A binder for the rod shape-determining protein MreB from Neisseriaceae faced a mixed chemical problem. The site consisted largely of loops, where positively charged lysines and arginines lay beside nonpolar proline and leucine side chains. A partner had to cover the greasy surface without stranding the charges.

Target sequence: MARINPQNLHKYRLSSVILVALCDDRIELVKVKTRESFVGSAVLPPQANGRSDWDDEQRNNGRNHLPFAHPRTPVTNSRAATEVLKNVLTQSRFSPTAPILIIRPQTRFLNDITDAELNTLRDVALKAGAAQVHMYLKPEFSDNDWGFFESL

Starting binder, a helical miniprotein of 89 residues: SGLLTSKEAYFLVRATSARAAANIEILAAAEELDEDALRKIKKNLKRLKELRQEMKDHPEVYADLTDSYFDDFDEFMENVEQIIKDAES

A model of the two together, with the target as the first chain:
């Protein structure tokens, strides 16, 4: 009877670890294993219907197509945020399966972001297709933490 | 017109590999790696090897995938082969 060393469990996942930096108008990805980067749009394109969801967004504040751009809250529309993140992850082609995401919220929130706001971001990431979600609250993805990124 | 587009091929490979990889992950994380678990791991590894060979045989279909995408696939399969080798020695 054999048992796998717990320190090696990450070797038995086909998921990639991806660093995700949220910005107002873009999402920046880094594939941990290769340091390869990808930048995608954080703007939700208009839907083909062009009307019902669009009208609600315009009534609310005129920025719901930019779900990460509000100055005082990290996510203004969870459905829009999910769709935008899903699109960027798919476009990158970084992970053969559902990825492990390390998400840095927009840097203006790093000192003040609440547990409720973090839970909202976690839910957005899971619904966008992540297998696991970790939050990263430093302004830059530090080389000192790279061992942790690689262990996942 | 019967040929898969690059996007359809990517979706098919991703869905099939996710199932095989998830099965291997569950079996590898179990408390025991007995003879039955090893047999199931080998079956799922064979499925991944078949998918990888298909990607090699049809480079035009999979042209949008990167070398690092394939390297992830290959490294995973090598790690699984090492589990099997360690358990059988």
């Amino acid at each position: 009877m054999a048992r796998i060393n717990p320190q090696n469990l990450h070797k038995y996942r086909l998921s990639s670890v991806i660093l995700v930096a949220l910005c107002d108008d873009r999402i920046e990805l880094v594939k941990v294993k290769t340091r390869e980067s990808f930048v995608g749009s954080a703007v939700l394109p208009p839907q083909a219907n062009g009307r019902s969801d669009w009208d609600d967004e315009q009534r609310n504040n005129g920025r719901n197509h930019l779900p990460f751009a509000h100055p005082r809250t990290p996510v203004t529309n969870s459905r829009a945020a999910t769709e935008v993140l899903k699109n960027v992850l798919t476009q990158s082609r970084f992970s053969p399966t559902a990825p492990i995401l390390i998400i840095r919220p927009q840097t203006r929130f790093l000192n003040d972001i609440t547990d409720a706001e973090l839970n909202t971001l976690r839910d957005v990431a899971l619904k966008a297709g992540a297998a696991q979600v970790h939050m990263y609250l430093k302004p830059e993805f530090s080389d000192n933490d790279w061992g942790f990124f690689e262990s996942l | 017109s019967g040929l898969l587009t690059s996007k359809e091929a990517y979706f098919l490979v991703r869905a099939t590999s996710a199932r095989a990889a998830a099965n291997i992950e569950i079996l590898a994380a179990a408390e025991e790696l007995d003879e039955d678990a090893l047999r199931k791991i080998k079956k799922n590894l064979k499925r991944l090897k078949e998918l990888r060979q298909e990607m090699k045989d049809h480079p035009e279909v999979y042209a949008d995938l990167t070398d690092s995408y394939f390297d992830d696939f290959d490294e995973f399969m090598e790690n699984v082969e090492q589990i099997i080798k360690d358990a059988e020695s």

All structures and outcomes here came from computational predictions of the interface, with nothing measured. Mutations were always in the binder, and each design was compared with the baseline, the best design up to that point.

## Design 1: positions 2 and 14

G2->N changed a loop residue with no steady target contact, and R14->K a helix 1 residue that grazed target S95 through A98. The design was predicted to bind much more weakly. No reliable complex emerged, and such sparse contacts offered little explanation.

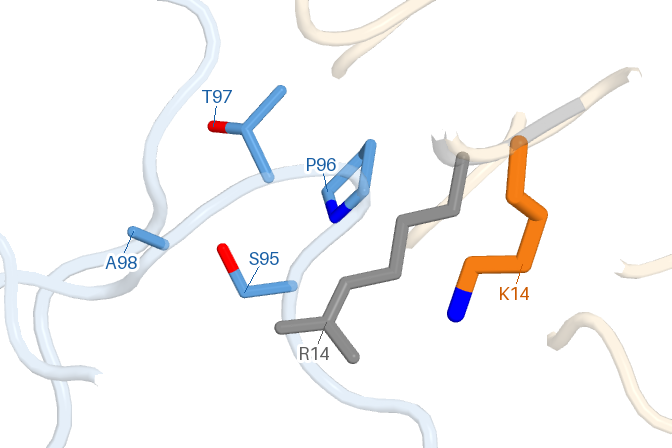
R14->K is overlaid on the baseline pose near target S95 through A98, with the old side chain gray, the new one orange and target residues blue. Each close-up shows one of several predicted models, with close polar atoms joined by dashes; a bond that most other predictions lack is treated as absent in the text.

## Design 2: positions 10 and 72

Y10->S removed a ring resting on target R93. D72->E lengthened a helix 3 acid that hydrogen-bonded to target S16, formed salt bridges with K31 and K33, and touched P96. This was a poorer predicted binder, and its placement was uncertain. Lost aromatic packing or a misplaced carboxylate could have been responsible.

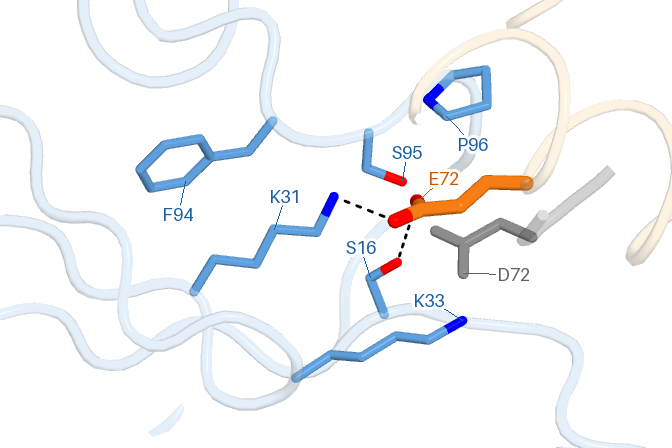
D72->E is shown with target S16, K31, K33 and P96.

## Design 3: positions 32, 69 and 75

E32->D, Y69->G and E75->S replaced residues that touched target M1, covered S95 and P96, and paired with K33, respectively. Predicted binding weakened, with no dependable pose. Losing both a ring and a charge probably hurt, and glycine may also have loosened helix 3.

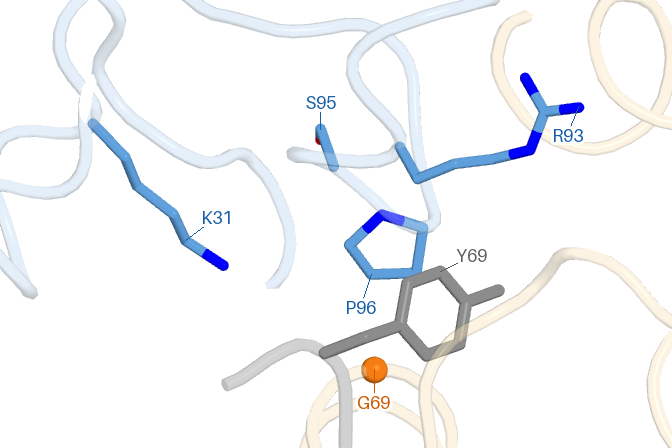
Y69->G is shown with target K31, R93, S95 and P96.

## Design 4: positions 73 and 77

F73->L replaced a ring lying against target L14 and P96, while M77->I changed a residue with no steady target contact. The design was predicted to bind much more tightly and became the baseline.

L73 kept only the P96 contact, and I77 made none. The binder shifted, its R14 and E25 gaining hydrogen bonds to the target's T90 backbone and S15, respectively, while its Y10 left target R93. Repacking may have seated the helices better, though neither mutation was tested alone.

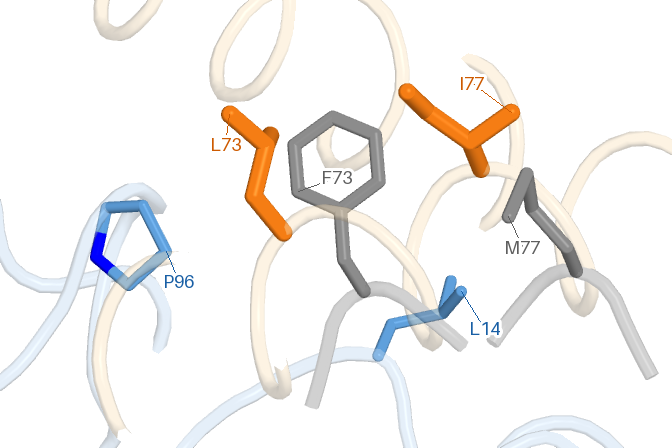
F73->L and M77->I are shown with target L14 and P96.

## Design 5: positions 30 and 65

A30->S altered a loop residue that brushed target I4 and P6, and L65->I one that leaned on target R93. The result was a much poorer predicted binder with no trustworthy pose. Isoleucine branches closer to the backbone than leucine, which might have disturbed the loop's fit.

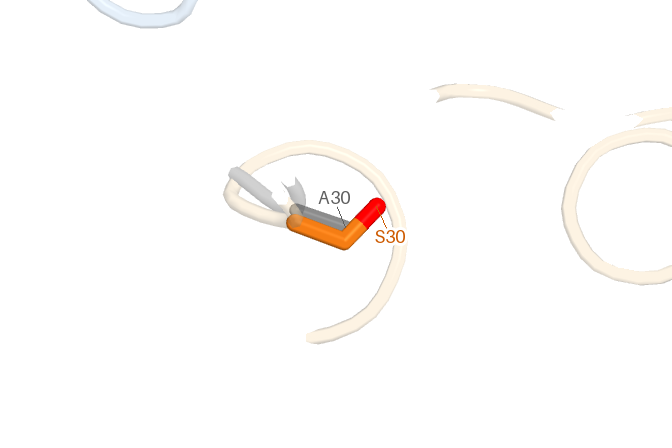
A30->S is overlaid on the baseline pose, with no target residue close enough to draw.

## Design 6: positions 68 and 73

S68->W replaced a hydrogen-bond partner of target K31, and L73->H a nonpolar neighbor of target P96. The pair was predicted to bind much more weakly, and the complex could not be modelled reliably. Tryptophan may have crowded the lysine, while histidine brought polarity to a greasy contact.

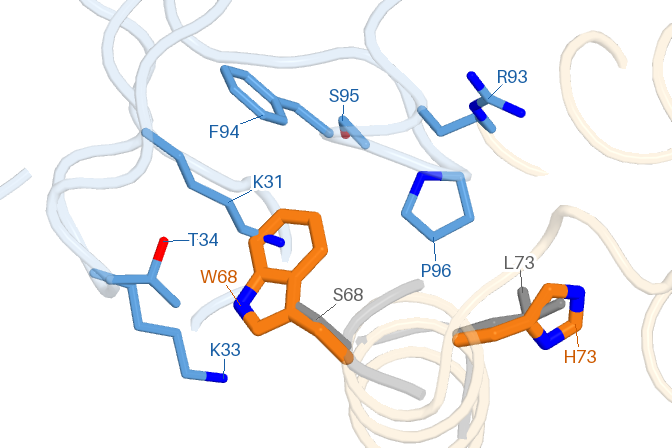
S68->W and L73->H are overlaid on the baseline pose near target K31, K33 and P96.

## Design 7: positions 17 and 68

S17->A changed a residue with no steady target contact, and S68->D the serine bonded to target K31. This better predicted binder became the baseline. D68 formed salt bridges with target K31 and K33, while A17 grazed target P96. A short acid plausibly suited the two lysines, although alanine's preference for helices could also have helped.

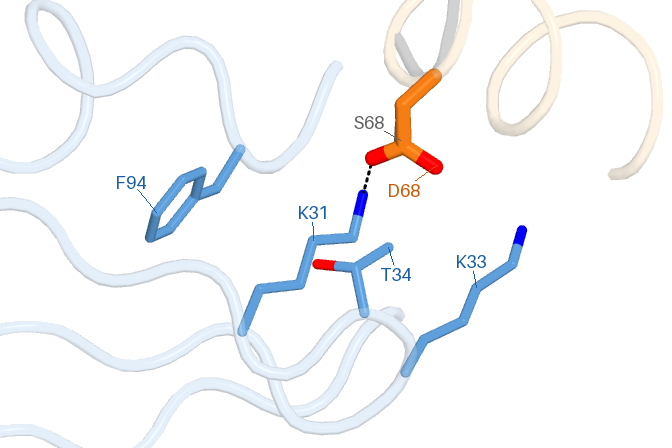
S68->D is shown with target K31, K33, T34 and F94.

## Design 8: positions 25, 30 and 65

E25->S shortened a residue that touched target L14 and hydrogen-bonded to S15 and the A98 backbone. A30->N changed a position now lacking steady contact, and L65->P removed the leucine against target R93. Predicted binding was much weaker.

S25 merely touched target A98, N30 skimmed A131, and P65 lost contact. Binder Y10 reached target R93, but binder F11 and R14 left T90. The lost hydrogen bonds and packing probably outweighed that gain.

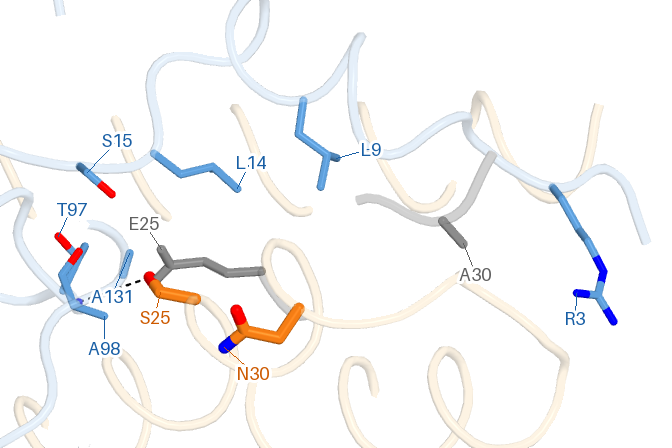
E25->S and A30->N are shown with target L14, S15, A98 and A131.

## Design 9: positions 7 and 48

K7->E and L48->A changed residues in helices 1 and 2, neither in steady contact with the target. Predicted binding was essentially unchanged, and the baseline stayed.

E7 only brushed target R93, and A48 touched nothing on the target. The pose shifted, bringing binder Y10 onto target T90 and R93 and binder V13 onto P96, while binder R14 left T90 and A21 left T97. These exchanges apparently balanced.

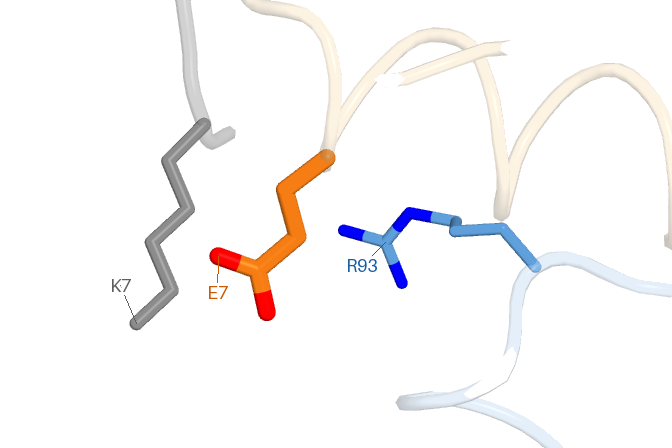
K7->E is shown near target R93, with the old binder overlaid on the new pose.

## Design 10: positions 21, 29 and 73

A21->R and A29->E replaced alanines against target T97 and I4, respectively, and L73->F restored the original ring at target P96. This was a much poorer predicted binder, without a convincing pose. Long charged side chains may not have fitted where methyl groups had, and the reversion may have undone favorable packing.

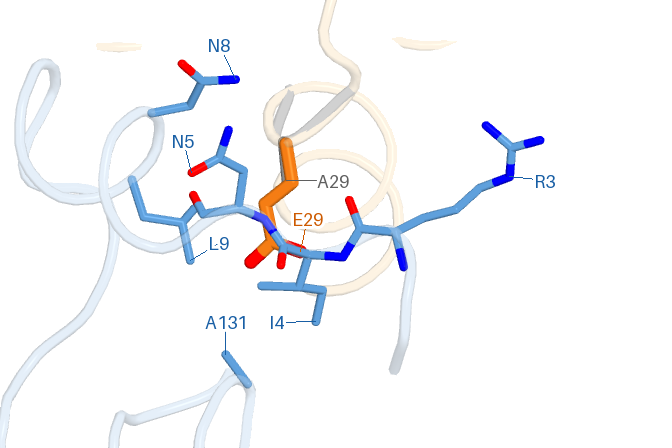
A29->E is overlaid on the baseline pose near target R3, I4, N5 and L9.

## Design 11: positions 68 and 83

D68->E lengthened the acid bridging target K31 and K33, while I83->D replaced a hydrophobic contact with target Y12 and L14. The design was predicted to bind much more weakly.

In a shifted pose, E68 lost both salt bridges and rested on target T34. D83 touched target I4 and hydrogen-bonded to Y12. The longer acid seemed to overshoot the lysines, and the new charge probably suited its nonpolar surroundings poorly.

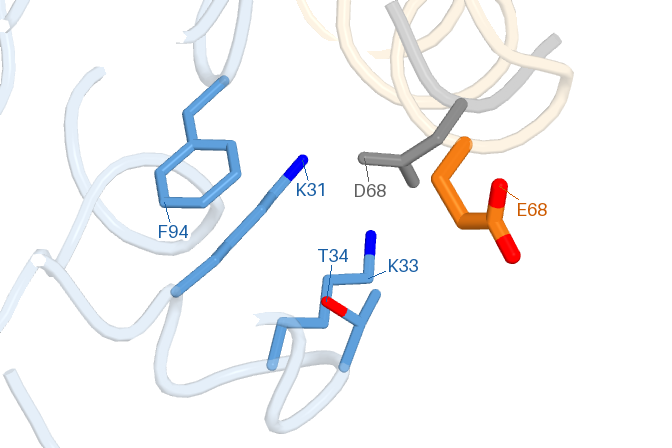
D68->E is shown with target K31, K33, T34 and F94.

## Design 12: positions 72, 76 and 86

D72->E extended the acid linking target S16, K31, K33 and P96. F76->Y added a hydroxyl to the ring on target L14 and T97, and D86->E lengthened a hydrogen-bond partner of target Y12. Together they made a poorer predicted binder.

Y76 and E86 kept their partners, but E72 lost target K33 and binder D68 lost both salt bridges. An extra methylene at 72 may have upset the charge network, consistent with design 2.

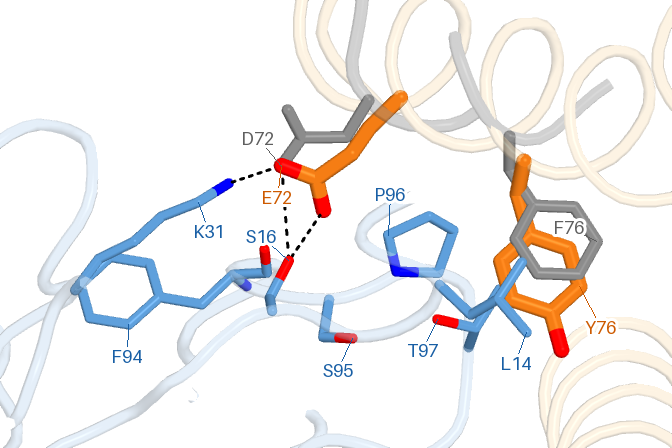
D72->E and F76->Y are shown with target L14, S16, K31, P96 and T97.

## Design 13: positions 17 and 83

A17->L enlarged a residue that grazed target P96, and I83->V trimmed one lying against target Y12 and L14. Binding was predicted to be much weaker.

L17 pressed against target P96, but V83 lost contact. Binder D68 also lost target K33, and binder D72 its bond to S16. Valine was probably too short, and leucine may have wedged the surfaces apart.

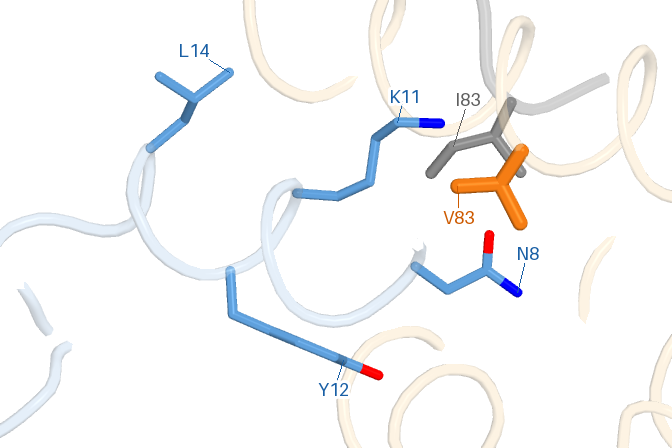
I83->V is shown with target N8, K11, Y12 and L14.

## Design 14: positions 65 and 72

L65->K replaced the leucine on target R93, and D72->H the acid holding target S16, K31 and K33. A much poorer predicted binder resulted, with no credible pose. Adding a positive charge and removing a negative one likely worked against this basic patch.

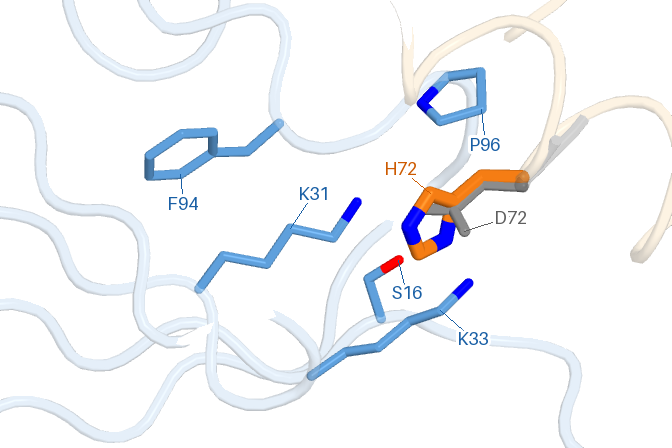
D72->H is overlaid on the baseline pose near target S16, K31, K33 and P96.

## Design 15: positions 29 and 68

A29->V enlarged the residue against target I4, and D68->A removed the carboxylate paired with target K31 and K33. The design was predicted to bind much more weakly. V29 touched target L9 instead, A68 barely reached K31, and binder R14 lost its packing on T90. Leaving position 68 without a polar group was a plausible cause.

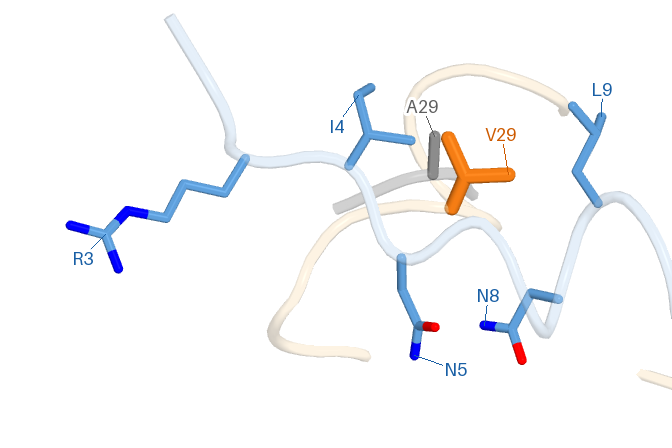
A29->V is shown with target I4, N5, N8 and L9.

## Design 16: positions 48, 66 and 68

L48->A and T66->S changed residues without steady target contacts, while D68->S replaced the acid bridging target K31 and K33. The design was predicted to bind more tightly and became the baseline.

S68 hydrogen-bonded to target K31 through both side chain and backbone, S66 brushed target E36, and A48 stayed off the interface. The pose shifted much as in design 9, which shared L48->A without benefit, so the serines may have contributed. Position 68 apparently needed a short polar group more than a charge.

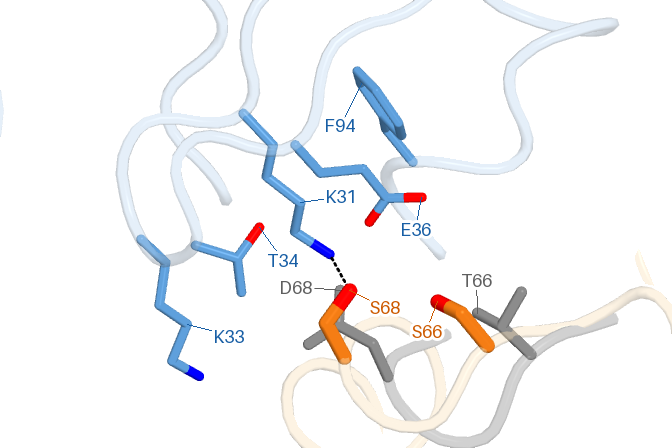
D68->S and T66->S are shown with target K31, K33, T34 and E36.

## Design 17: positions 75, 76 and 82

E75->K reversed a charge paired with target R13 and K33, F76->V removed the ring on target L14 and T97, and Q82->N shortened a residue against target Y12. This was a much poorer predicted binder, and no reliable pose was found. Charge repulsion and lost hydrophobic coverage were both reasonable explanations.

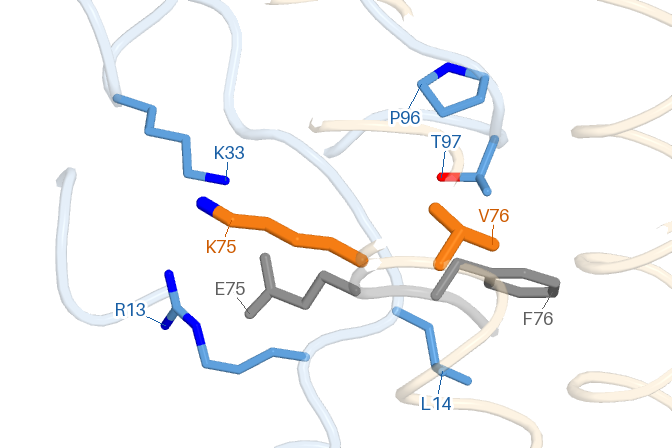
F76->V and E75->K are overlaid on the baseline pose near target R13, L14, K33, P96 and T97.

## The resulting binder

Design 16 was the best overall, a much better predicted binder than the start, with a confidently modelled interface. It carried S17->A, L48->A, T66->S, F73->L and M77->I, and position 68 had returned to serine.

Final sequence: SGLLTSKEAYFLVRATAARAAANIEILAAAEELDEDALRKIKKNLKRAKELRQEMKDHPEVYADLSDSYFDDLDEFIENVEQIIKDAES

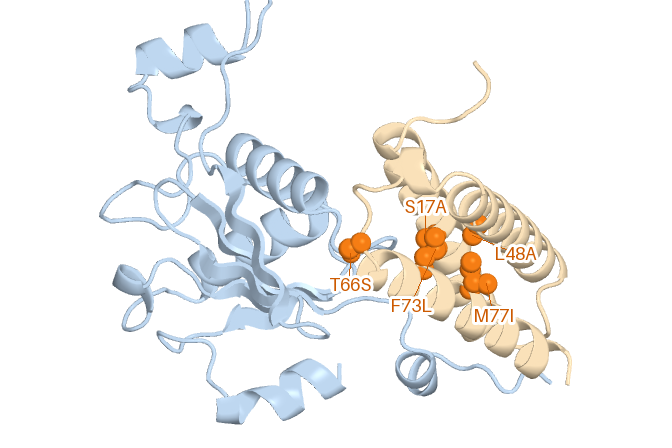
The final complex shows the target in pale blue and the binder in pale orange, with side chains that differ from the start as orange spheres.

## What the predictions favored

Helix 3 carried much of the interface. Facing target K31, K33 and R13, the predictions favored aspartate at binder position 72, glutamate at 75, and a short polar residue, serine or aspartate, at 68. They also favored nonpolar coverage: binder Y69 and L73 on target P96, binder F76 on target L14 and T97, and binder I83 on target I4, Y12 and L14. Binder Y10 and L65 covered target R93, while helix 1 approached closely through alanines at 17 and 28.

The predictions disfavored longer acids at 68 or 72, positive charge near the basic patch, smaller side chains at 69, 76 or 83, and added bulk at 17, 21 or 29. Because mutations always came in groups, these preferences remained inferences about individual positions.